# Designing a minibinder for a Fluviicola lysozyme inhibitor domain

A phenylalanine on one of the target's strands offers its aromatic ring to two helices of a 78-residue minibinder. The target is a C-type lysozyme inhibitor domain-containing protein from Fluviicola.

Target sequence: MKKNVLALLSILFLFSCGNNDSVFKKNRNMEFNCENDFKVHFKESTTITNSDSTTTISVSVKSKNLNEEYIMQQVRAASGVKYATKDGKFIFWEHQGEFSFGTEDSTYCLCE

Starting binder: EEERVRALMRLILEYLRAGYISREDAEQMLAPLRNQLQEIAQMERSGASPEQIRQARERLRRPRETMLDVLRRAAAAA

Co-folded model of the target and the binder:
Amino acid sequence: MKKNVLALLSILFLFSCGNNDSVFKKNRNMEFNCENDFKVHFKESTTITNSDSTTTISVSVKSKNLNEEYIMQQVRAASGVKYATKDGKFIFWEHQGEFSFGTEDSTYCLCE
Amino acid sequence: EEERVRALMRLILEYLRAGYISREDAEQMLAPLRNQLQEIAQMERSGASPEQIRQARERLRRPRETMLDVLRRAAAAA
Repeated sequence: MKKNVLALLSILFLFSCGNNDSVFKKNRNMEFNCENDFKVHFKESTTITNSDSTTTISVSVKSKNLNEEYIMQQVRAASGVKYATKDGKFIFWEHQGEFSFGTEDSTYCLCE
Repeated sequence: EEERVRALMRLILEYLRAGYISREDAEQMLAPLRNQLQEIAQMERSGASPEQIRQARERLRRPRETMLDVLRRAAAAA
């Protein structure tokens, strides 16, 4: 009992020191059954500290002819929220309550 | 700069009131912003060099931009 007092104080110090560890952490997972038998799994992990931040986003897409995981980043969009691969080839886009997956020029599927 | 940080803090509170984010998320976003403003004020009072203050301001940039992206995602999901 008394031997655990030091560990408890250490935890309190870490909390009270305004540490450089994670201050905000949020994970999001969304799964979609889409047109043309596409299945899409969106994963996001956001961590923000006092001095730095990271966001990782992956979109896993399965269909008859596709089974890929894409690393994406949020990009500027006139409406909704758009995610794109670094080379800009693949797009996952939320617009007016609908999600879509495809390329800049061609939507492969709508998702709900 | 500090005025942009204060504007972001106001935006976080507006999103909390609108229900786009939880109280816990809002508090976790606000804490690092308050800490950085306090750090810069303390550095100015203690006579930190302009370069030290600039570096502290630069540390605010990425967290602020990421928070704006989080808020955009929250609004789109609402």

All structures and binding outcomes here are computed, and none has been checked by experiment. Each step changes the baseline, the best binder so far.

## Step 1

Q: Binder Arg62 forms a salt bridge with target Asp52, and Pro63 rests against target Ser51 and Asp52. What happens when both become glutamate?

A: Predicted binding is greatly reduced, and no reliable pose emerges. The new negative charges probably repel Asp52.

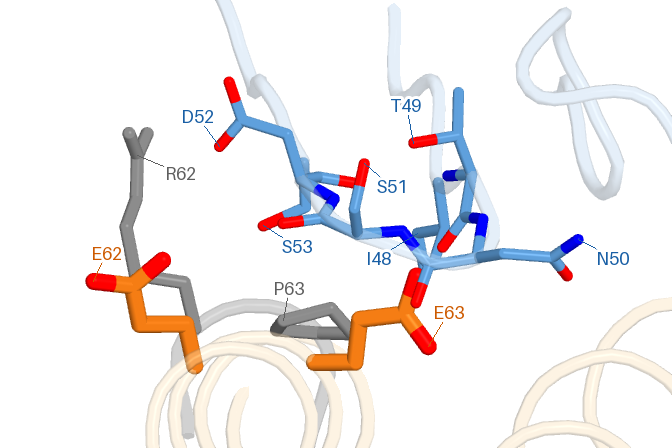
Arginine 62 and proline 63 to glutamate, overlaid on the earlier pose, with old side chains gray, new ones orange and target residues, including Asp52, blue. These views use one predicted model apiece and draw its polar contacts as dashes; some don't hold up in repeat predictions, and the text doesn't count them.

## Step 2

Q: Binder Arg34 has no steady target contact. Does changing arginine 34 to glutamate matter?

A: The calculation disfavors it and leaves the binder's placement uncertain. The contacts do not explain why.

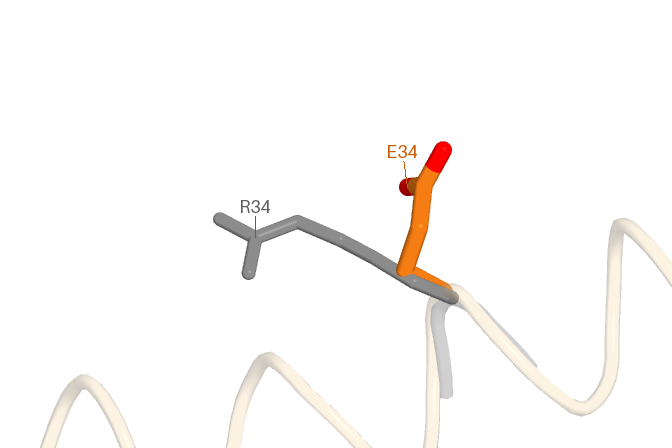
Arginine 34 to glutamate on the earlier pose, with no target residue nearby.

## Step 3

Q: Binder Asp25 and Met29 touch target Phe24, and Asp25 pairs with target Lys26. How do aspartate 25 to leucine and methionine 29 to tyrosine fare?

A: The modelled interface deteriorates sharply, with no dependable pose. Leucine cannot keep the salt bridge, and tyrosine may crowd Phe24.

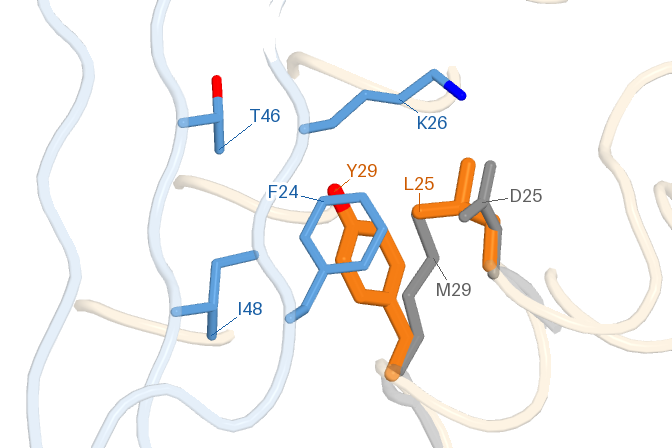
Aspartate 25 to leucine and methionine 29 to tyrosine, overlaid near target Phe24 and Lys26.

## Step 4

Q: Binder Thr66 meets target Ile48 and Ser53, Asp69 meets Gln74, and Val70 meets Phe24 and Thr46. What follows threonine 66 to alanine, aspartate 69 to serine and valine 70 to glutamine?

A: Predicted affinity decreases, and the pose is unresolved. Losing nonpolar contact and threonine's hydrogen bond to Ser53 could both contribute.

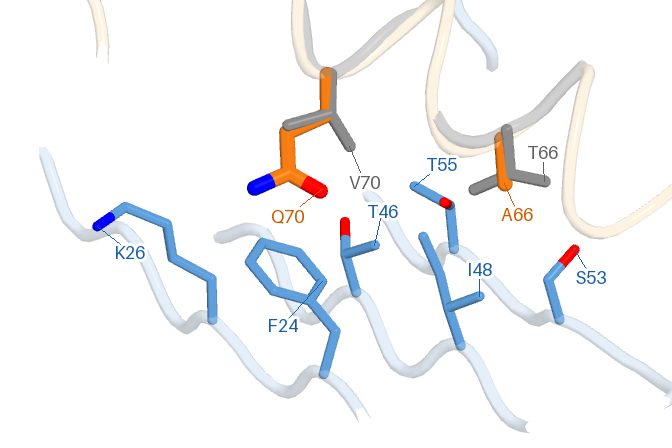
Threonine 66 to alanine and valine 70 to glutamine, overlaid near target Phe24, Ile48 and Ser53.

## Step 5

Q: Binder Asp69 lies against target Gln74. What does aspartate 69 to asparagine do alone?

A: It comes out behind in the prediction, without a settled pose. Removing the charge may weaken attraction to nearby target Arg76.

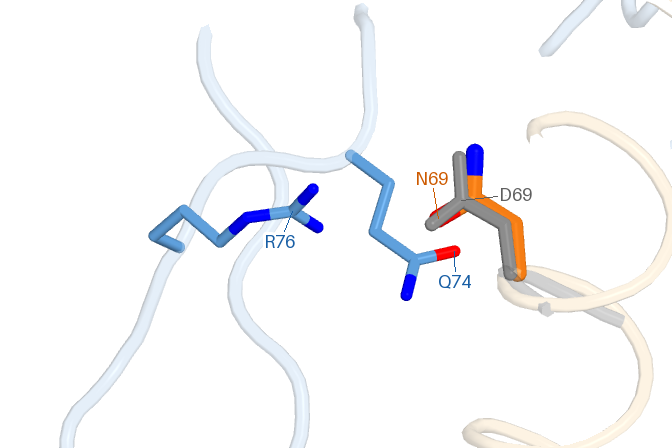
Aspartate 69 to asparagine, overlaid near target Gln74 and Arg76.

## Step 6

Q: Binder Ala76 touches target Val81 and Glu94. How does alanine 76 to tyrosine fare?

A: Predicted binding is reduced, and the new contacts are uncertain. The ring may be too bulky for this spot.

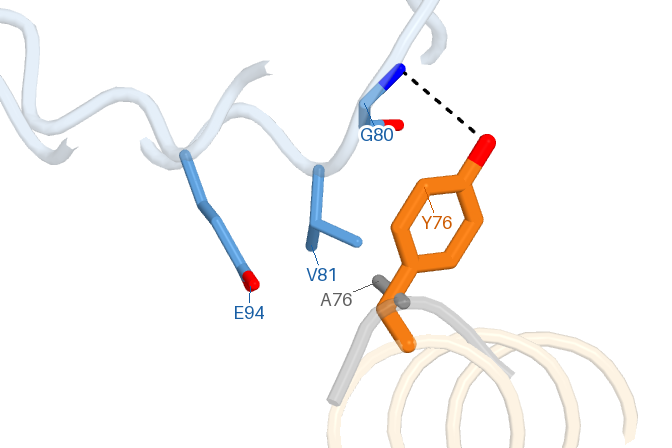
Alanine 76 to tyrosine beside target Val81 and Glu94.

## Step 7

Q: Binder Asp69 touches target Gln74, while Arg73 forms a salt bridge with target Glu44 and hydrogen bonds to Thr46 and Gln74. What if both become tyrosine?

A: The pair is strongly disfavored by the calculation, which finds no convincing placement. Two rigid rings probably disrupt this polar network.

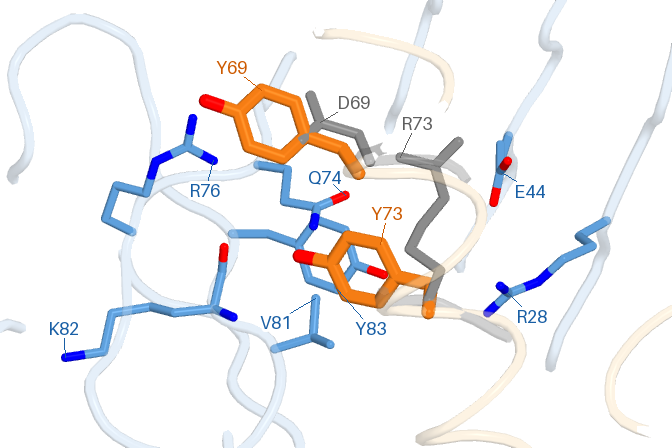
Aspartate 69 and arginine 73 to tyrosine, overlaid near target Glu44 and Gln74.

## Step 8

Q: Binder Thr66 contacts target Ile48 and Ser53, and Asp69 contacts target Gln74. What about threonine 66 to serine with aspartate 69 to histidine?

A: Predicted affinity decreases steeply, leaving no trustworthy pose. Serine lacks a methyl group that may help against Ile48, but histidine could equally be responsible.

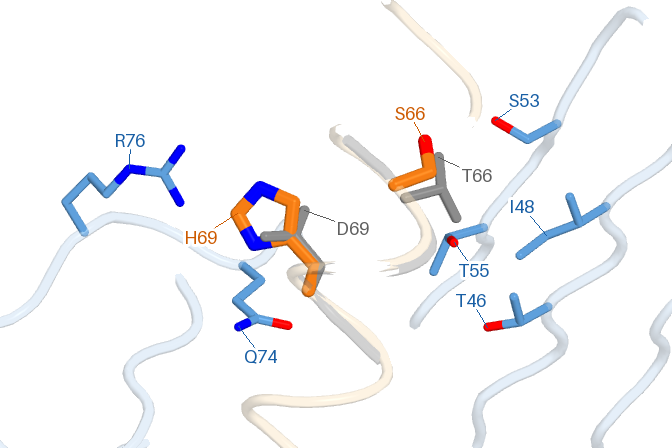
Threonine 66 to serine and aspartate 69 to histidine, overlaid near target Ile48, Ser53 and Gln74.

## Step 9

Q: Binder Val70 sits against target Phe24 and Thr46. What does valine 70 to tyrosine do?

A: Predicted binding is greatly improved, and this becomes the baseline. Tyr70 keeps both contacts and reaches target Lys26. Elsewhere, binder Asp69 gains a backbone hydrogen bond with target Gln74, while Pro63 loses touch with target Ser51. The ring probably covers more of the strand surface than valine can.

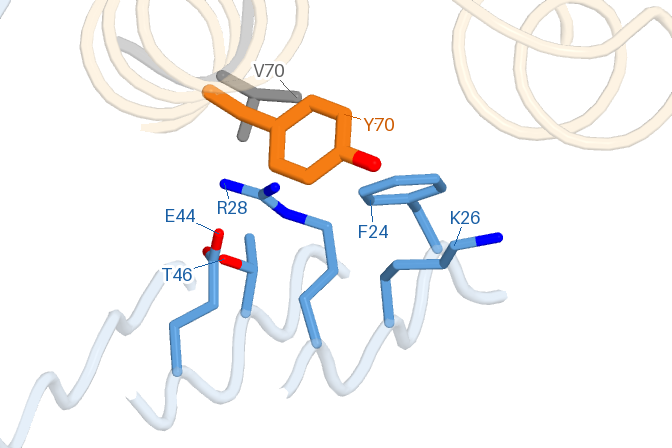
Valine 70 to tyrosine beside target Phe24, Lys26 and Thr46.

## Step 10

Q: Binder Thr66 touches target Ile48, Tyr70 covers target Phe24, and Arg73 pairs with target Glu44. What follows threonine 66 to glutamine, tyrosine 70 to arginine and arginine 73 to glutamine?

A: The modelled interface deteriorates badly, with no clear pose. The ring and salt bridge are gone, and target Lys26 and Arg28 may repel the new arginine.

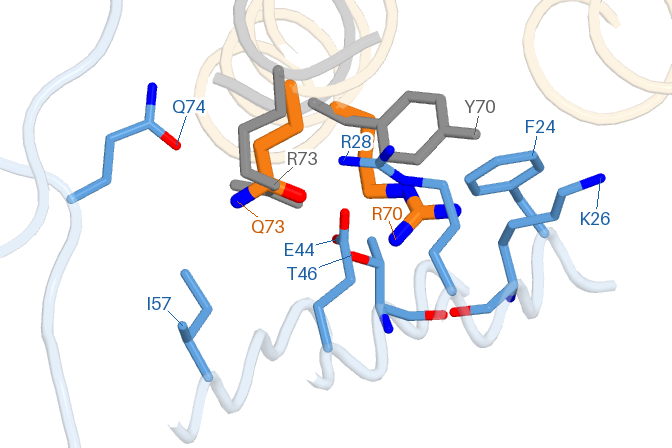
Tyrosine 70 to arginine and arginine 73 to glutamine, overlaid near target Lys26, Arg28 and Glu44.

## Step 11

Q: Binder Thr66 nestles against target Ile48 and Ser53. How does threonine 66 to tyrosine fare?

A: It comes out far behind in the prediction and cannot be placed reliably. The space probably cannot hold a ring.

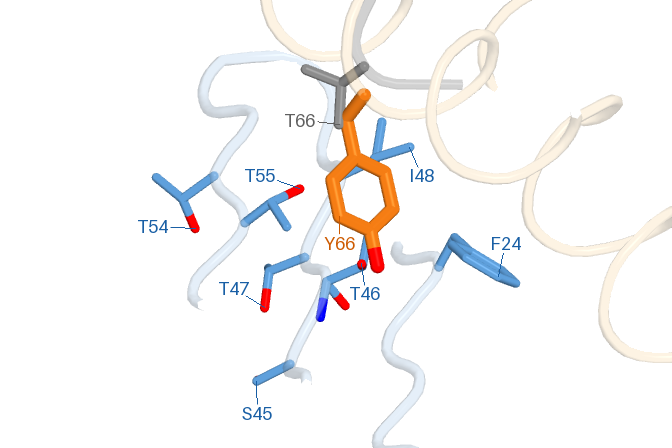
Threonine 66 to tyrosine, overlaid near target Thr46, Ile48 and Thr55.

## Step 12

Q: Binder Pro63 grazes target Ile48, Thr49 and Ser53, and Tyr70 contacts target Phe24, Lys26 and Thr46. What if both become valine?

A: Predicted affinity decreases. Val63 meets Ile48, and binder Asn35 and Gln36 gain contacts with target Asn50. However, Val70 misses Lys26, binder Asp25 fits less closely against it, and Asp69 loses its backbone hydrogen bond. Given step 9, removing the ring is the likely cost.

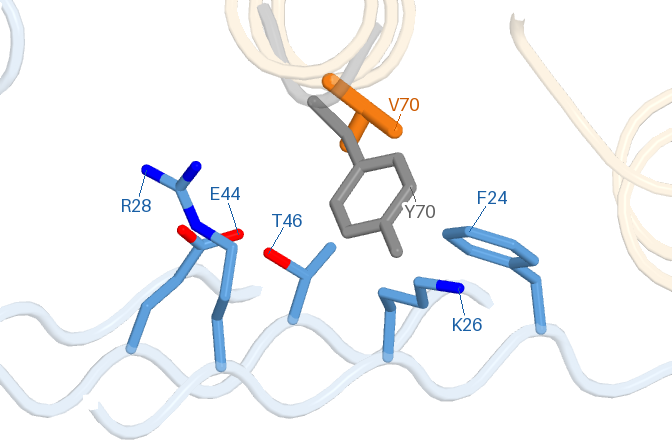
Tyrosine 70 to valine beside target Phe24, Lys26 and Thr46.

## Step 13

Q: Binder Pro32 only brushes target Asn50, and Asp69 contacts target Gln74. What do proline 32 to isoleucine and aspartate 69 to asparagine do?

A: The modelled interface improves greatly, and both changes join the baseline. Ile32 contacts target Ser22, Val23, Phe24, Ile48 and Thr49, while Asn69 keeps aspartate's contacts. Binder Leu60 and Pro63 also settle against target Ser51. Isoleucine filling a largely nonpolar patch is the likelier cause, since asparagine alone is disfavored in step 5, but it is never tested separately.

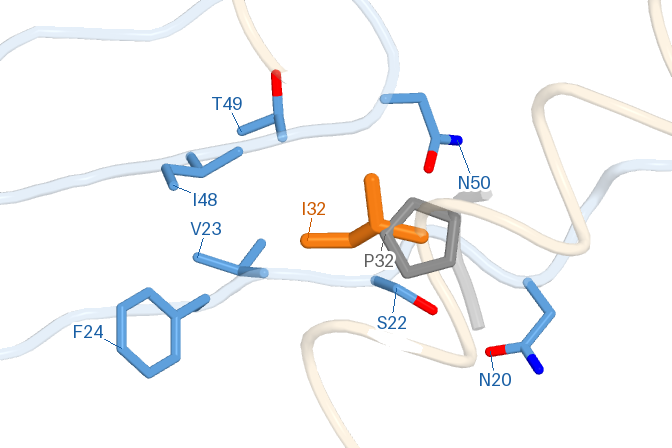
Proline 32 to isoleucine beside target Val23, Phe24 and Ile48.

## Step 14

Q: Binder Asn69 touches target Gln74, and Tyr70 lies against target Phe24 and Lys26. What about asparagine 69 to aspartate with tyrosine 70 to glutamine?

A: Predicted binding is sharply reduced, and the pose becomes uncertain. Aspartate accompanies the gain in step 9, so the missing ring is the stronger suspect.

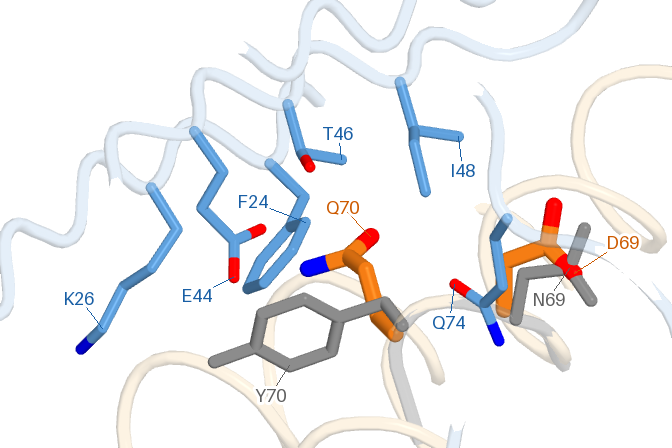
Asparagine 69 to aspartate and tyrosine 70 to glutamine, overlaid near target Phe24, Lys26 and Gln74.

## Step 15

Q: Binder Gln38 has no steady contact, Arg73 bonds to target Glu44, Thr46 and Gln74, and Ala76 touches target Val81. What follows glutamine 38 to methionine, arginine 73 to phenylalanine and alanine 76 to lysine?

A: The calculation strongly disfavors them. Phe73 meets target Arg28, Phe42, Tyr83 and Phe99, Lys76 also reaches Phe99, and Met38 finds no steady partner. Binder Asn69 loses its backbone hydrogen bond. The new packing apparently fails to replace the lost polar bonds.

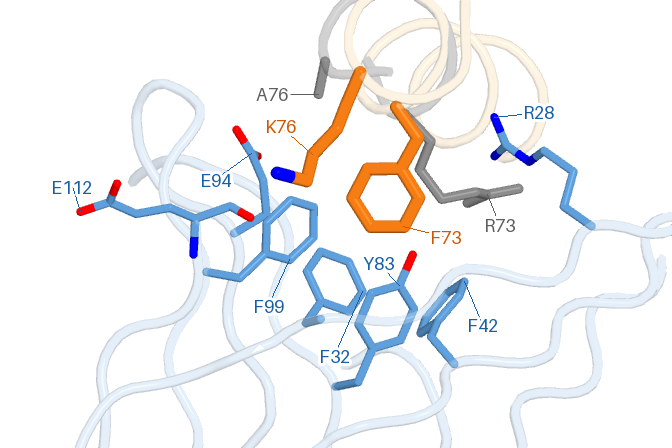
Arginine 73 to phenylalanine and alanine 76 to lysine near target Tyr83 and Phe99, with the old binder overlaid on the new pose.

## Step 16

Q: Binder Ala31 and Arg34 skim target Ser22 and Phe15, respectively, and Arg73 pairs with target Glu44 close to target Arg28. How do alanine 31 to lysine, arginine 34 to glutamate and arginine 73 to serine fare?

A: Predicted affinity increases, and all three are kept. Ser73 hydrogen bonds to target Glu44, Gln74 and Tyr83 and makes a backbone hydrogen bond with Arg28. Lys31 hardly reaches the target, and Glu34 has no steady contact. Serine may relieve repulsion from Arg28 while preserving polar bonds, though no variant isolates it.

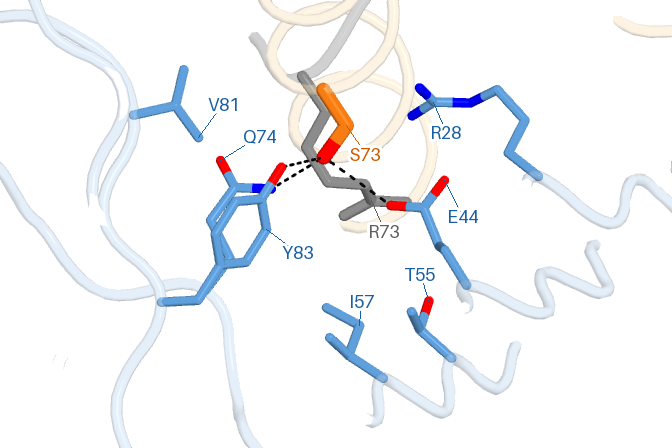
Arginine 73 to serine beside target Arg28, Glu44, Gln74 and Tyr83.

## What the predictions favor

The best design overall comes from step 16 and is far ahead of the start in the prediction: EEERVRALMRLILEYLRAGYISREDAEQMLKILENQLQEIAQMERSGASPEQIRQARERLRRPRETMLNYLRSAAAAA

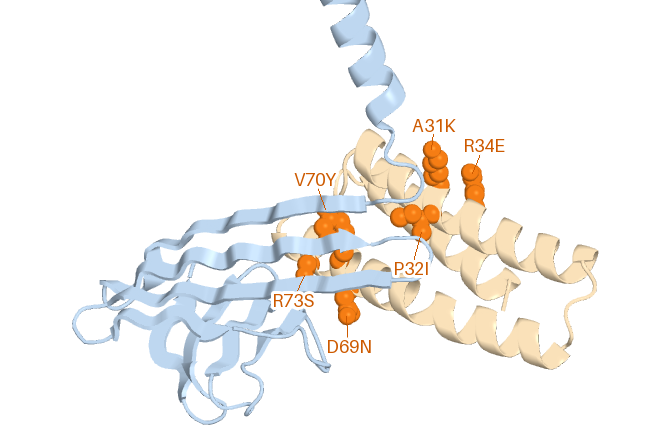
The final complex, with the target pale blue, the binder pale orange and side chains that differ from the start as orange spheres.

The predictions favor covering target Phe24 and Ile48 from two helices. The clearest evidence supports tyrosine at binder position 70, with a branched nonpolar residue at 32 as a likely complement. Binder Gln28, Met29 and Met67 surround this patch, and Asp25 supplies a negative charge for target Lys26.

At binder position 73, the favored designs offer hydrogen bonds to target Glu44 and Gln74, through serine in the best case. They also keep threonine at 66, alanine at 76, and asparagine or aspartate at 69, depending on context.

The calculations argue against tyrosine at binder positions 66 and 76. On the weaker evidence of combined changes, they also discourage rings at 73, removing the ring at 70, and acidic residues at 62 and 63 facing target Asp52.